# Designing a minibinder against Protein yippee-like

A leucine on a loop of the target, Protein yippee-like from Eumetazoa, stood out in this site, surrounded by hydrophobic side chains of the 85-residue binder. All structures and outcomes here came from prediction, and none from experiment.

Target sequence, possibly a single domain: MGRIFLDHIGGSRLFSCAACDTILTNRSELISTRFTGATGRAFLFNRVVNLSYRYDVQDRVMLTGRHMVRDVSCKNCDAKLGWIYEFATEDNQRYKEGRVILERALVTESDGIDEHMGDD

Starting binder: SAEEVIDELFERFPGVDEEEFREFIRRVIREYRRRGREGGFEGFKRTFAEVQAESFQVSPSVAEELIRQAEDLIRKLFEEVEREQ

Computed backbone of the complex, before any changes:
């Protein structure tokens, strides 16, 4: 069985599921390395591929206000990886909507498959 | 130390950016001191909630709930701030 159902994302620096090495995103999608997650430090990404989104939306009260989130897992191995921000109550927090937290402990950074000029 | 408490407090609040959090804490400490340290710990908590509401435009009920959930660490921060005249 080929992997025609997994999305591909290029770049010079990749982030992968720590459990199964499925590629999830790259450095160009990275918004912040300095967020918190449920397990400690986390990354905030603009776009992540190869996720399964939990059906249930969760209401969470955070320092920056009330948010609605959905847990996300690796599409390939089902390991829980973080969450997606579905909705933020406060206008100054809406920049997070549609963006994904990946727990730092649950992803692996690696070099990309593309070492062409301009990718570094 | 105050830095250690701030690190623990940061990790207690999921979904927050570190630079945004540290700037928020600096504003809380600055404002508490500007108010002449009025009210001790209760004054510190009130200042914390007010700066939170201003910085993140959250309701007082959200601020109060979060302070209750992290009161142990907020108290430790207050104690460090009082030691660091």
């Amino acid at each position: 069985m080929g992997r025609i159902f997994l999305d591909h994302i290029g770049g010079s620096r990749l982030f992968s599921c720590a459990a199964c090495d499925t590629i999830l995103t790259n450095r160009s999608e990275l918004i912040s390395t300095r967020f918190t997650g449920a397990t400690g430090r986390a990354f905030l990404f603009n776009r992540v591929v190869n996720l399964s989104y939990r059906y249930d939306v969760q209401d969470r009260v955070m320092l920056t206000g009330r948010h609605m989130v959905r847990d996300v897992s690796c599409k390939n191995c089902d390991a829980k990886l973080g969450w997606i921000y579905e909705f933020a109550t406060e206008d100054n927090q809406r920049y997070k909507e549609g963006r994904v937290i990946l727990e730092r402990a649950l992803v692996t950074e690696s070099d990309g498959i593309d070492e062409h000029m301009g990718d570094d | 130390s105050a830095e250690e408490v701030i690190d623990e407090l940061f990790e207690r609040f999921p979904g927050v950016d570190e630079e945004e959090f540290r700037e928020f804490i600096r504003r809380v400490i600055r404002e508490y001191r500007r108010r002449g340290r009025e009210g001790g710990f209760e004054g510190f908590k009130r200042t914390f909630a007010e700066v939170q509401a201003e910085s993140f435009q959250v309701s007082p009920s959200v601020a109060e709930e979060l302070i209750r959930q992290a009161e142990d660490l907020i108290r430790k921060l207050f104690e460090e701030v009082e030691r660091e005249q």

That leucine, target L63, met binder F13, F21, F24, Q52, F56 and L66. Nearby, the backbone of the loop between the binder's first and second helices hydrogen-bonded to target T36, while binder glutamates paired with target R34 and R41. Each design made replacements in the best binder so far, called the parent sequence.

## G15S, F56L and V58L

With G15S, F56L and V58L, binding would probably be compromised. Binder G15 had hydrogen-bonded through its backbone to target T36, Y85 and K96. Binder F56 had rested against target L63 and T64, and the loop residue V58 against T64. The variant could not be placed reliably, so no individual cause emerged, and it was dropped.

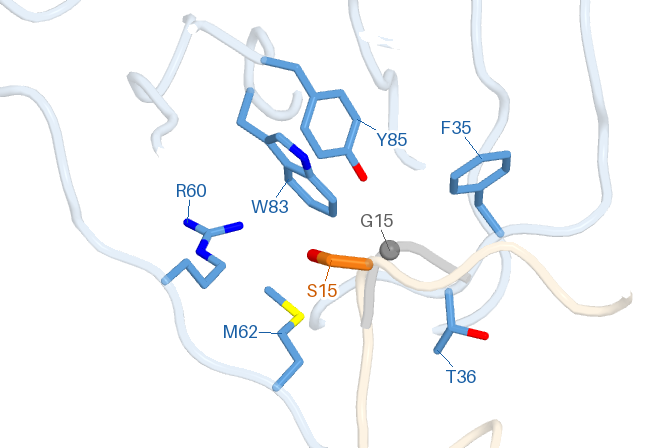
G15S near target F35, T36, W83 and Y85, with the old side chain in gray, the new in orange and target residues in blue. Here and below, any dashes link polar atoms that lie close in one sampled model; some don't hold up in repeat predictions, and the text doesn't count them.

## E18Q and E20K

The predicted outcome of E18Q and E20K, in helix 2, was a loss, and neither was kept. Binder E18 had formed a backbone hydrogen bond with target R34 and a salt bridge with R41. Binder E20 had only grazed the target. No dependable pose resulted, but removing negative charge near arginines plausibly hurt.

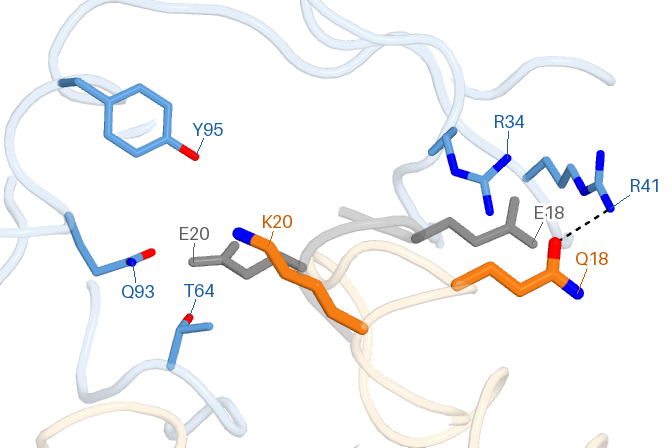
E18Q and E20K with target R34, R41, Q93 and Y95.

## E11R, F13Y and E65A

Carrying E11R, F13Y and E65A, the binder was predicted to bind less well than the parent sequence, which stood. Binder E11, in helix 1, had paired with target R41, which an arginine might repel. Binder F13 had touched target L63, while binder E65, in helix 4, was peripheral. The variant's placement was too uncertain to separate their effects.

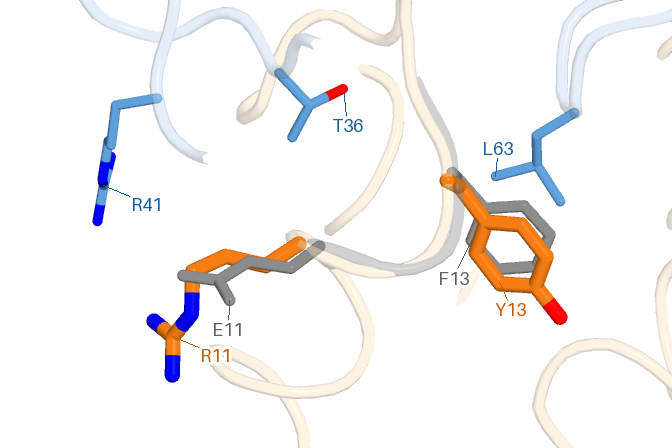
F13Y and E11R with target T36, R41 and L63.

## E20N and F24H

E20N and F24H, in helix 2, disfavored binding in the model and were discarded. Binder E20 had brushed target T64, Q93 and Y95, and binder F24 had leaned on target L63. Histidine is more polar than phenylalanine, but without a trustworthy pose neither replacement could be blamed alone.

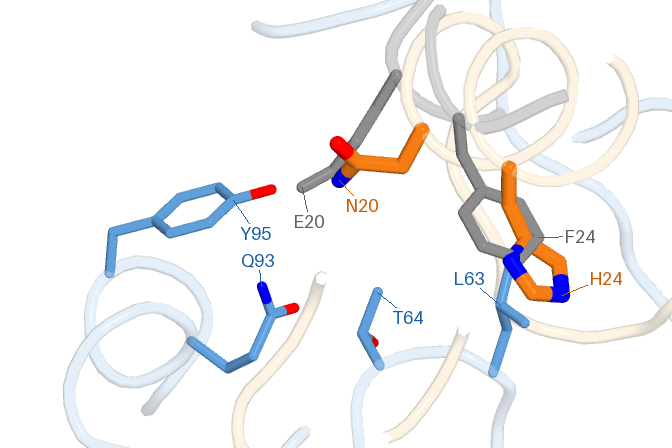
E20N and F24H with target L63, T64, Q93 and Y95.

## D17E

For the D17E variant, predicted engagement of the target intensified, and it became the parent sequence. This binder loop residue gave up a hydrogen bond to target S32 but stayed against F35. The lost bond did not explain the gain. Glutamate's longer reach may have suited the neighborhood of target R34.

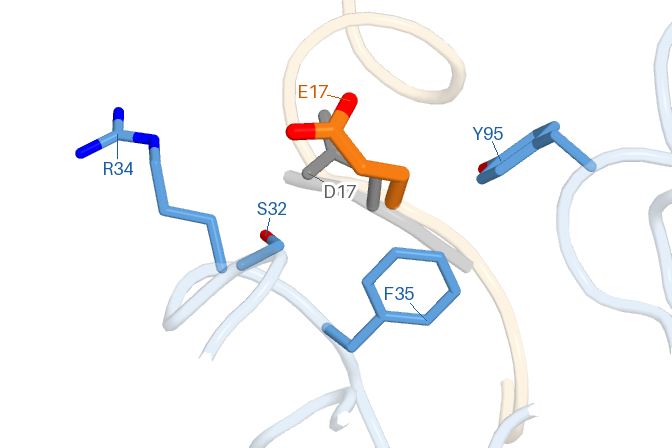
D17E with target S32, R34, F35 and Y95.

## P14N and V62I

When P14N and V62I were applied, computed binding went down, and both were set aside. Binder P14 had sat against target G37, whereas asparagine only skimmed that area, and binder E11 stopped packing against target R41. In helix 4, binder I62 kept valine's contact with target V61, which binder L66 also engaged. Losing proline's rigidity may have loosened the binder loop.

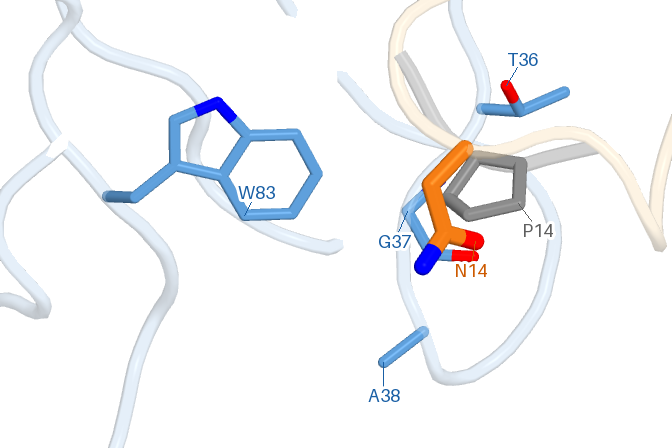
P14N with target T36, G37, A38 and W83.

## E17L and E18K

With E17L and E18K, binding would probably be severely compromised, so the parent sequence stayed. Binder E17 had lain against target F35, and binder E18 had formed salt bridges with target R34 and R41. No credible pose remained. Trading acids for a leucine and a lysine likely clashed with this positive patch.

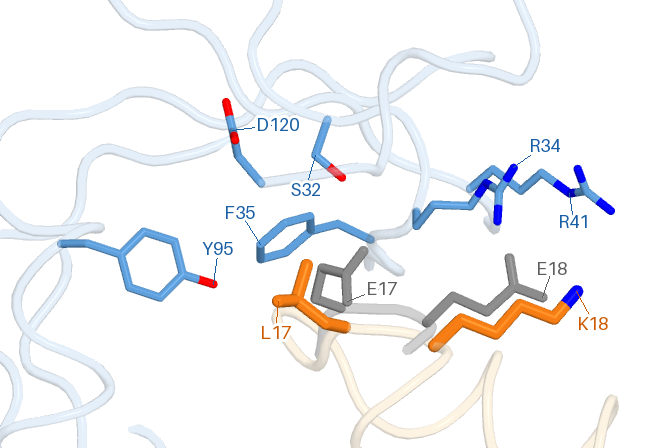
E17L and E18K with target R34, F35 and R41.

## P14S, E19V and Q52M

The predicted outcome of P14S, E19V and Q52M was a large loss, and none was retained. Binder P14 had met target G37, and binder E19 had paired with target R34. From helix 3, binder Q52 had hydrogen-bonded to the backbone of target L63, which methionine's side chain cannot do. The complex was poorly defined, leaving each replacement's share unknown.

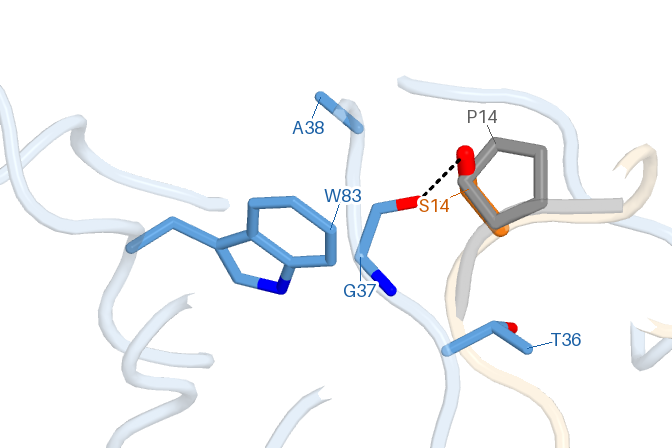
P14S with target T36, G37, A38 and W83.

## V16I and F56Q

Carrying V16I and F56Q, the binder improved in predicted binding and became the parent sequence. Binder I16 kept valine's contacts with target T36 and T64 and also reached L63, plausibly through its extra carbon. Binder Q56 swapped packing against target L63 for a hydrogen bond to its backbone, and touched T64, G65 and E90. Binder E20 gained a hydrogen bond to target Y95. Either replacement could have driven the gain.

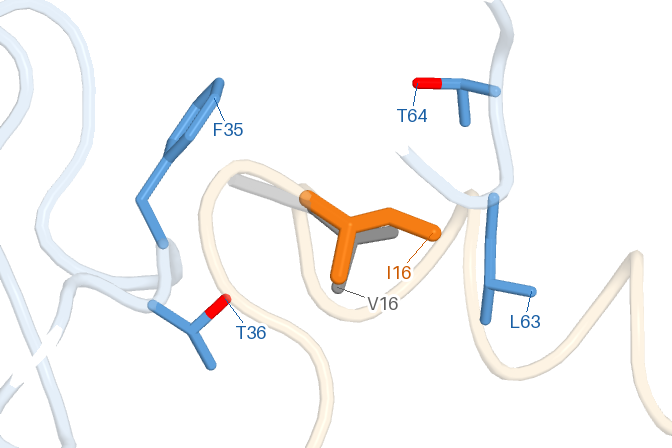
V16I with target F35, T36, L63 and T64.

## F10V, E17V and F24V

F10V, E17V and F24V strongly disfavored binding in the model and were dropped. Binder F10, in helix 1, had covered target T36 and R41, while binder E17 had met target F35 and binder F24 had met target L63. Short valines may have left these surfaces unfilled, although no reliable pose was available to show it.

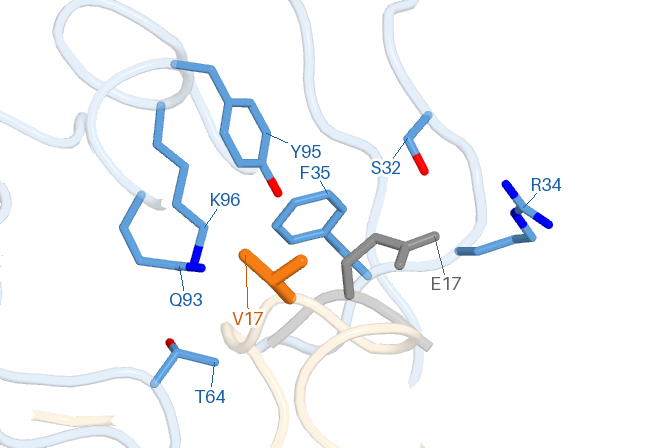
E17V, with the variant laid onto the earlier design's pose, near target S32, R34, F35 and Y95.

## F10E

For the F10E variant, predicted engagement waned sharply, and phenylalanine stayed. The glutamate hydrogen-bonded to target T36, but the ring's packing against T36 and R41 was gone. Binder F13 and G15 each lost a backbone hydrogen bond to target T36, and binder E11 lost its salt bridge with target R41. New contacts with target R34 and L63 did not compensate. The ring probably helped seat the binder loop.

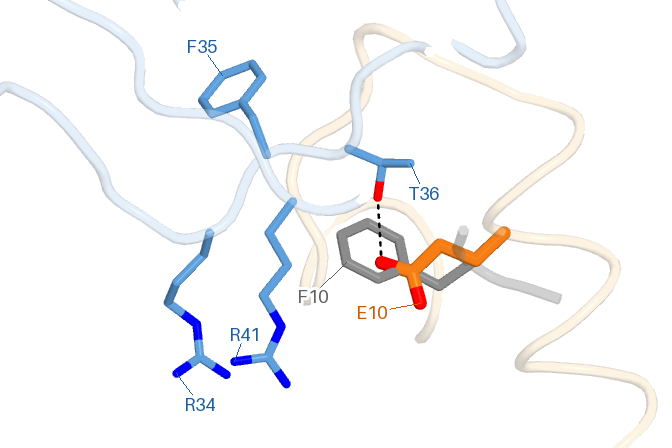
F10E with target R34, F35, T36 and R41.

## E11L and Q56F

When E11L and Q56F were applied, computed binding went up, giving a new parent sequence. Binder L11 settled against target G40 in place of glutamate's salt bridge with R41. The restored binder F56 covered target L63 and T64, and binder Q52 took over the hydrogen bond to L63's backbone. Added hydrophobic contact may have outweighed the losses, which included binder I16's contact with target L63, but neither replacement was tested alone.

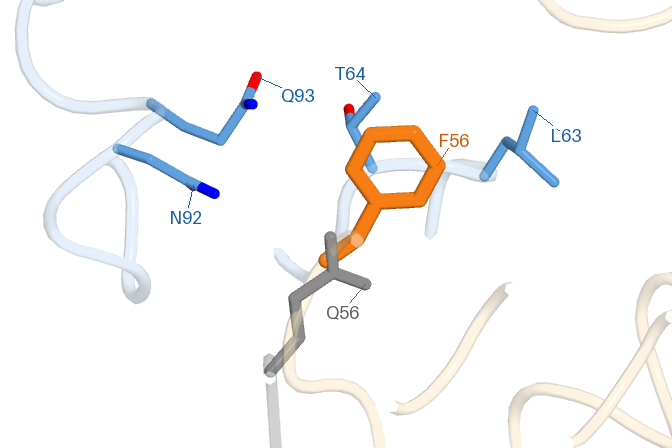
Q56F, with the old binder laid onto the new pose, near target L63, T64, N92 and Q93.

## G15E

With G15E, binding would probably be badly compromised, so glycine remained. Binder G15 had hydrogen-bonded through its backbone to target T36 and K96, and the variant found no convincing placement. Together with the design containing G15S, this suggested that the loop needed glycine's small size or its freedom of backbone angles.

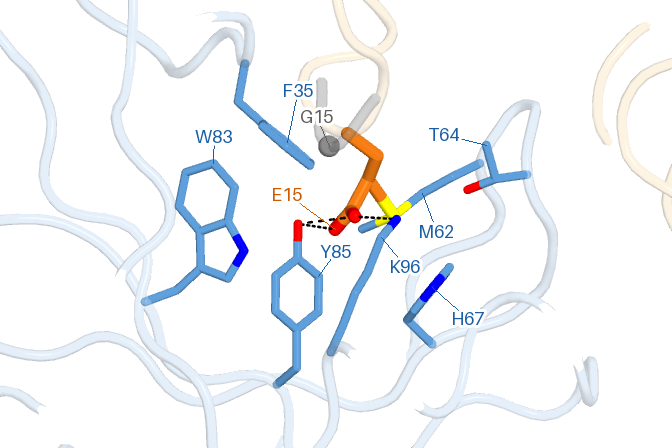
G15E with target F35, M62, W83, Y85 and K96.

## F10Y, G15M and I16T

The predicted outcome of F10Y, G15M and I16T was a heavy loss, and all were discarded. Each of these binder positions had contacted target T36, and binder I16 had also touched target T64. The pose became unreliable. Losing the glycine might have sufficed, so little could be concluded about tyrosine or threonine.

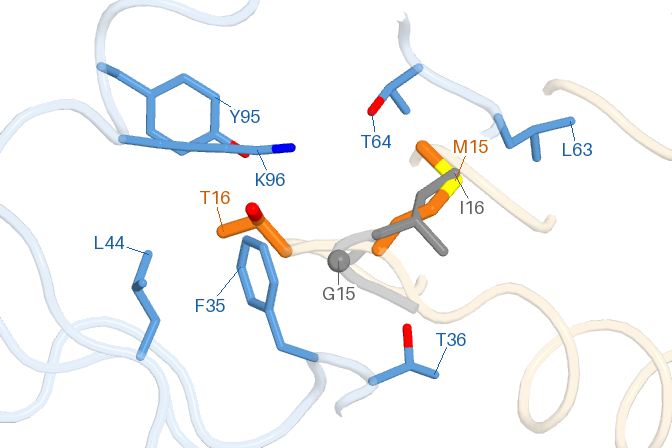
G15M and I16T, with the variant laid onto the earlier design's pose, near target F35, T36, T64 and K96.

## Q69A

Carrying Q69A, the binder was impaired in predicted binding, and the parent sequence held. Neither glutamine nor alanine at this helix 4 position touched the target consistently, and binder F10 even regained contact with target R41. The contacts did not explain the decline.

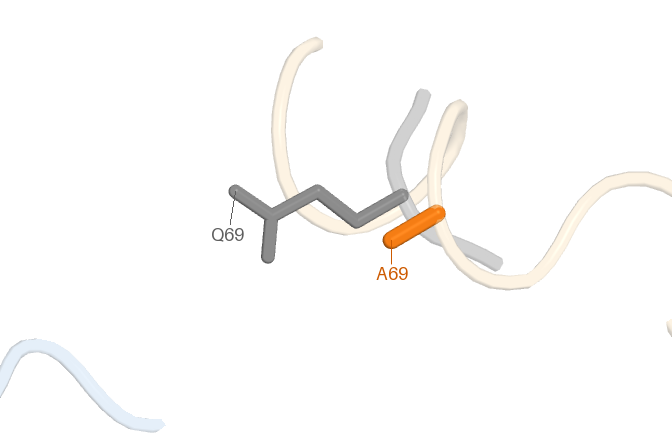
Q69A, with no target residue close enough to be drawn.

## D7E, E19D and L66I

D7E, E19D and L66I together favored binding in the model and entered the parent sequence. Binder D7 and E19 had no stable target contact in the preceding parent, whereas E7, in helix 1, formed a salt bridge with target R41, and D19 with target R34. Binder I66 fitted against target M62 and L63, which leucine had by then only grazed, and binder I16 regained target L63. Better charge pairing and closer packing could both have contributed.

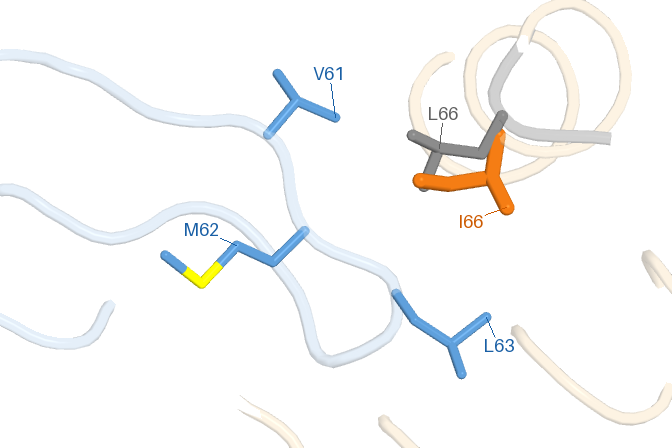
L66I with target V61, M62 and L63.

## F24H, F56Y and V58T

For the variant with F24H, F56Y and V58T, predicted engagement persisted essentially unchanged, and the parent sequence was kept. Binder Y56 preserved phenylalanine's contacts with target L63 and T64, while binder T58, like valine, was marginal. Binder H24 only brushed target L63, and binder Q52 stopped packing against it. Histidine was thus tolerated here, unlike in the earlier design pairing it with E20N.

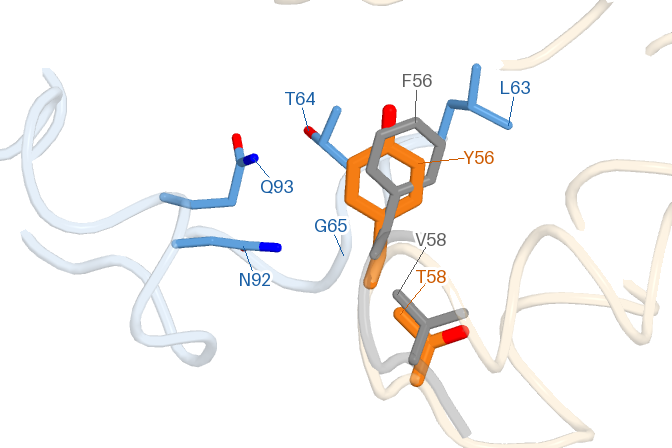
F56Y and V58T with target L63, T64, G65 and Q93.

## E17D and D19E

When E17D and D19E were applied, computed binding went down, and neither was adopted. Both binder positions lost their salt bridges with target R34, although binder D17 stayed against target F35 and recovered the hydrogen bond to S32. Binder I16 also slipped off target L63. Charge was unchanged, so side-chain length probably mattered, in agreement with D17E alone.

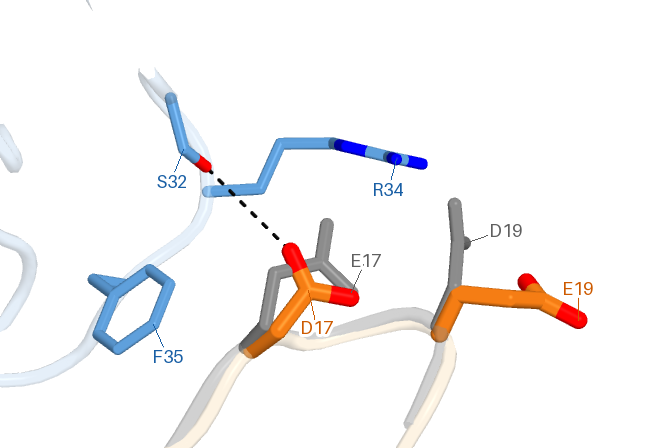
E17D and D19E with target S32, R34 and F35.

## The best design

The best design carried D7E, E11L, V16I, D17E, E19D and L66I. It was predicted to bind far better than the starting binder, with a confidently modelled interface.

Final binder: SAEEVIEELFLRFPGIEEDEFREFIRRVIREYRRRGREGGFEGFKRTFAEVQAESFQVSPSVAEEIIRQAEDLIRKLFEEVEREQ

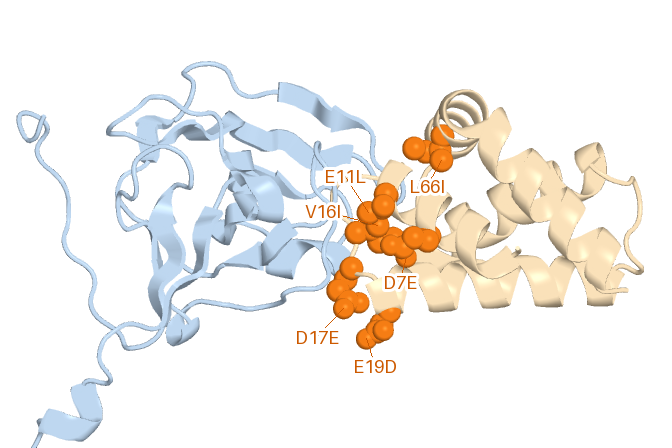
The final complex, with the target in pale blue, the binder in pale orange and side chains differing from the start as orange spheres.

## What the target wanted

The predictions favored a binder loop whose backbone, at F13, G15 and I16, hydrogen-bonded to target T36, with glycine at 15 and phenylalanine at 10 alongside. The best-supported side-chain choices were those two and glutamate over aspartate at 17, since each was tested alone.

Around target R34 and R41, the predictions favored acids of suitable length: binder E7, E17, E18 and D19. Around target L63, they favored hydrophobic cover from binder F13, I16, F21, F24, F56 and I66, with Q52 bonding to the target backbone. Binder L11 covered target G40. Support for these came from contacts and combined replacements, and positions 24 and 56 showed some tolerance for polar side chains.

The predictions argued against any side chain at binder position 15, an acid or a small residue at 10, and stripping negative charge from 17 to 19. Designs that replaced binder P14 or Q69 also fared worse, the latter a reason not to assume that residues outside the interface could be changed freely.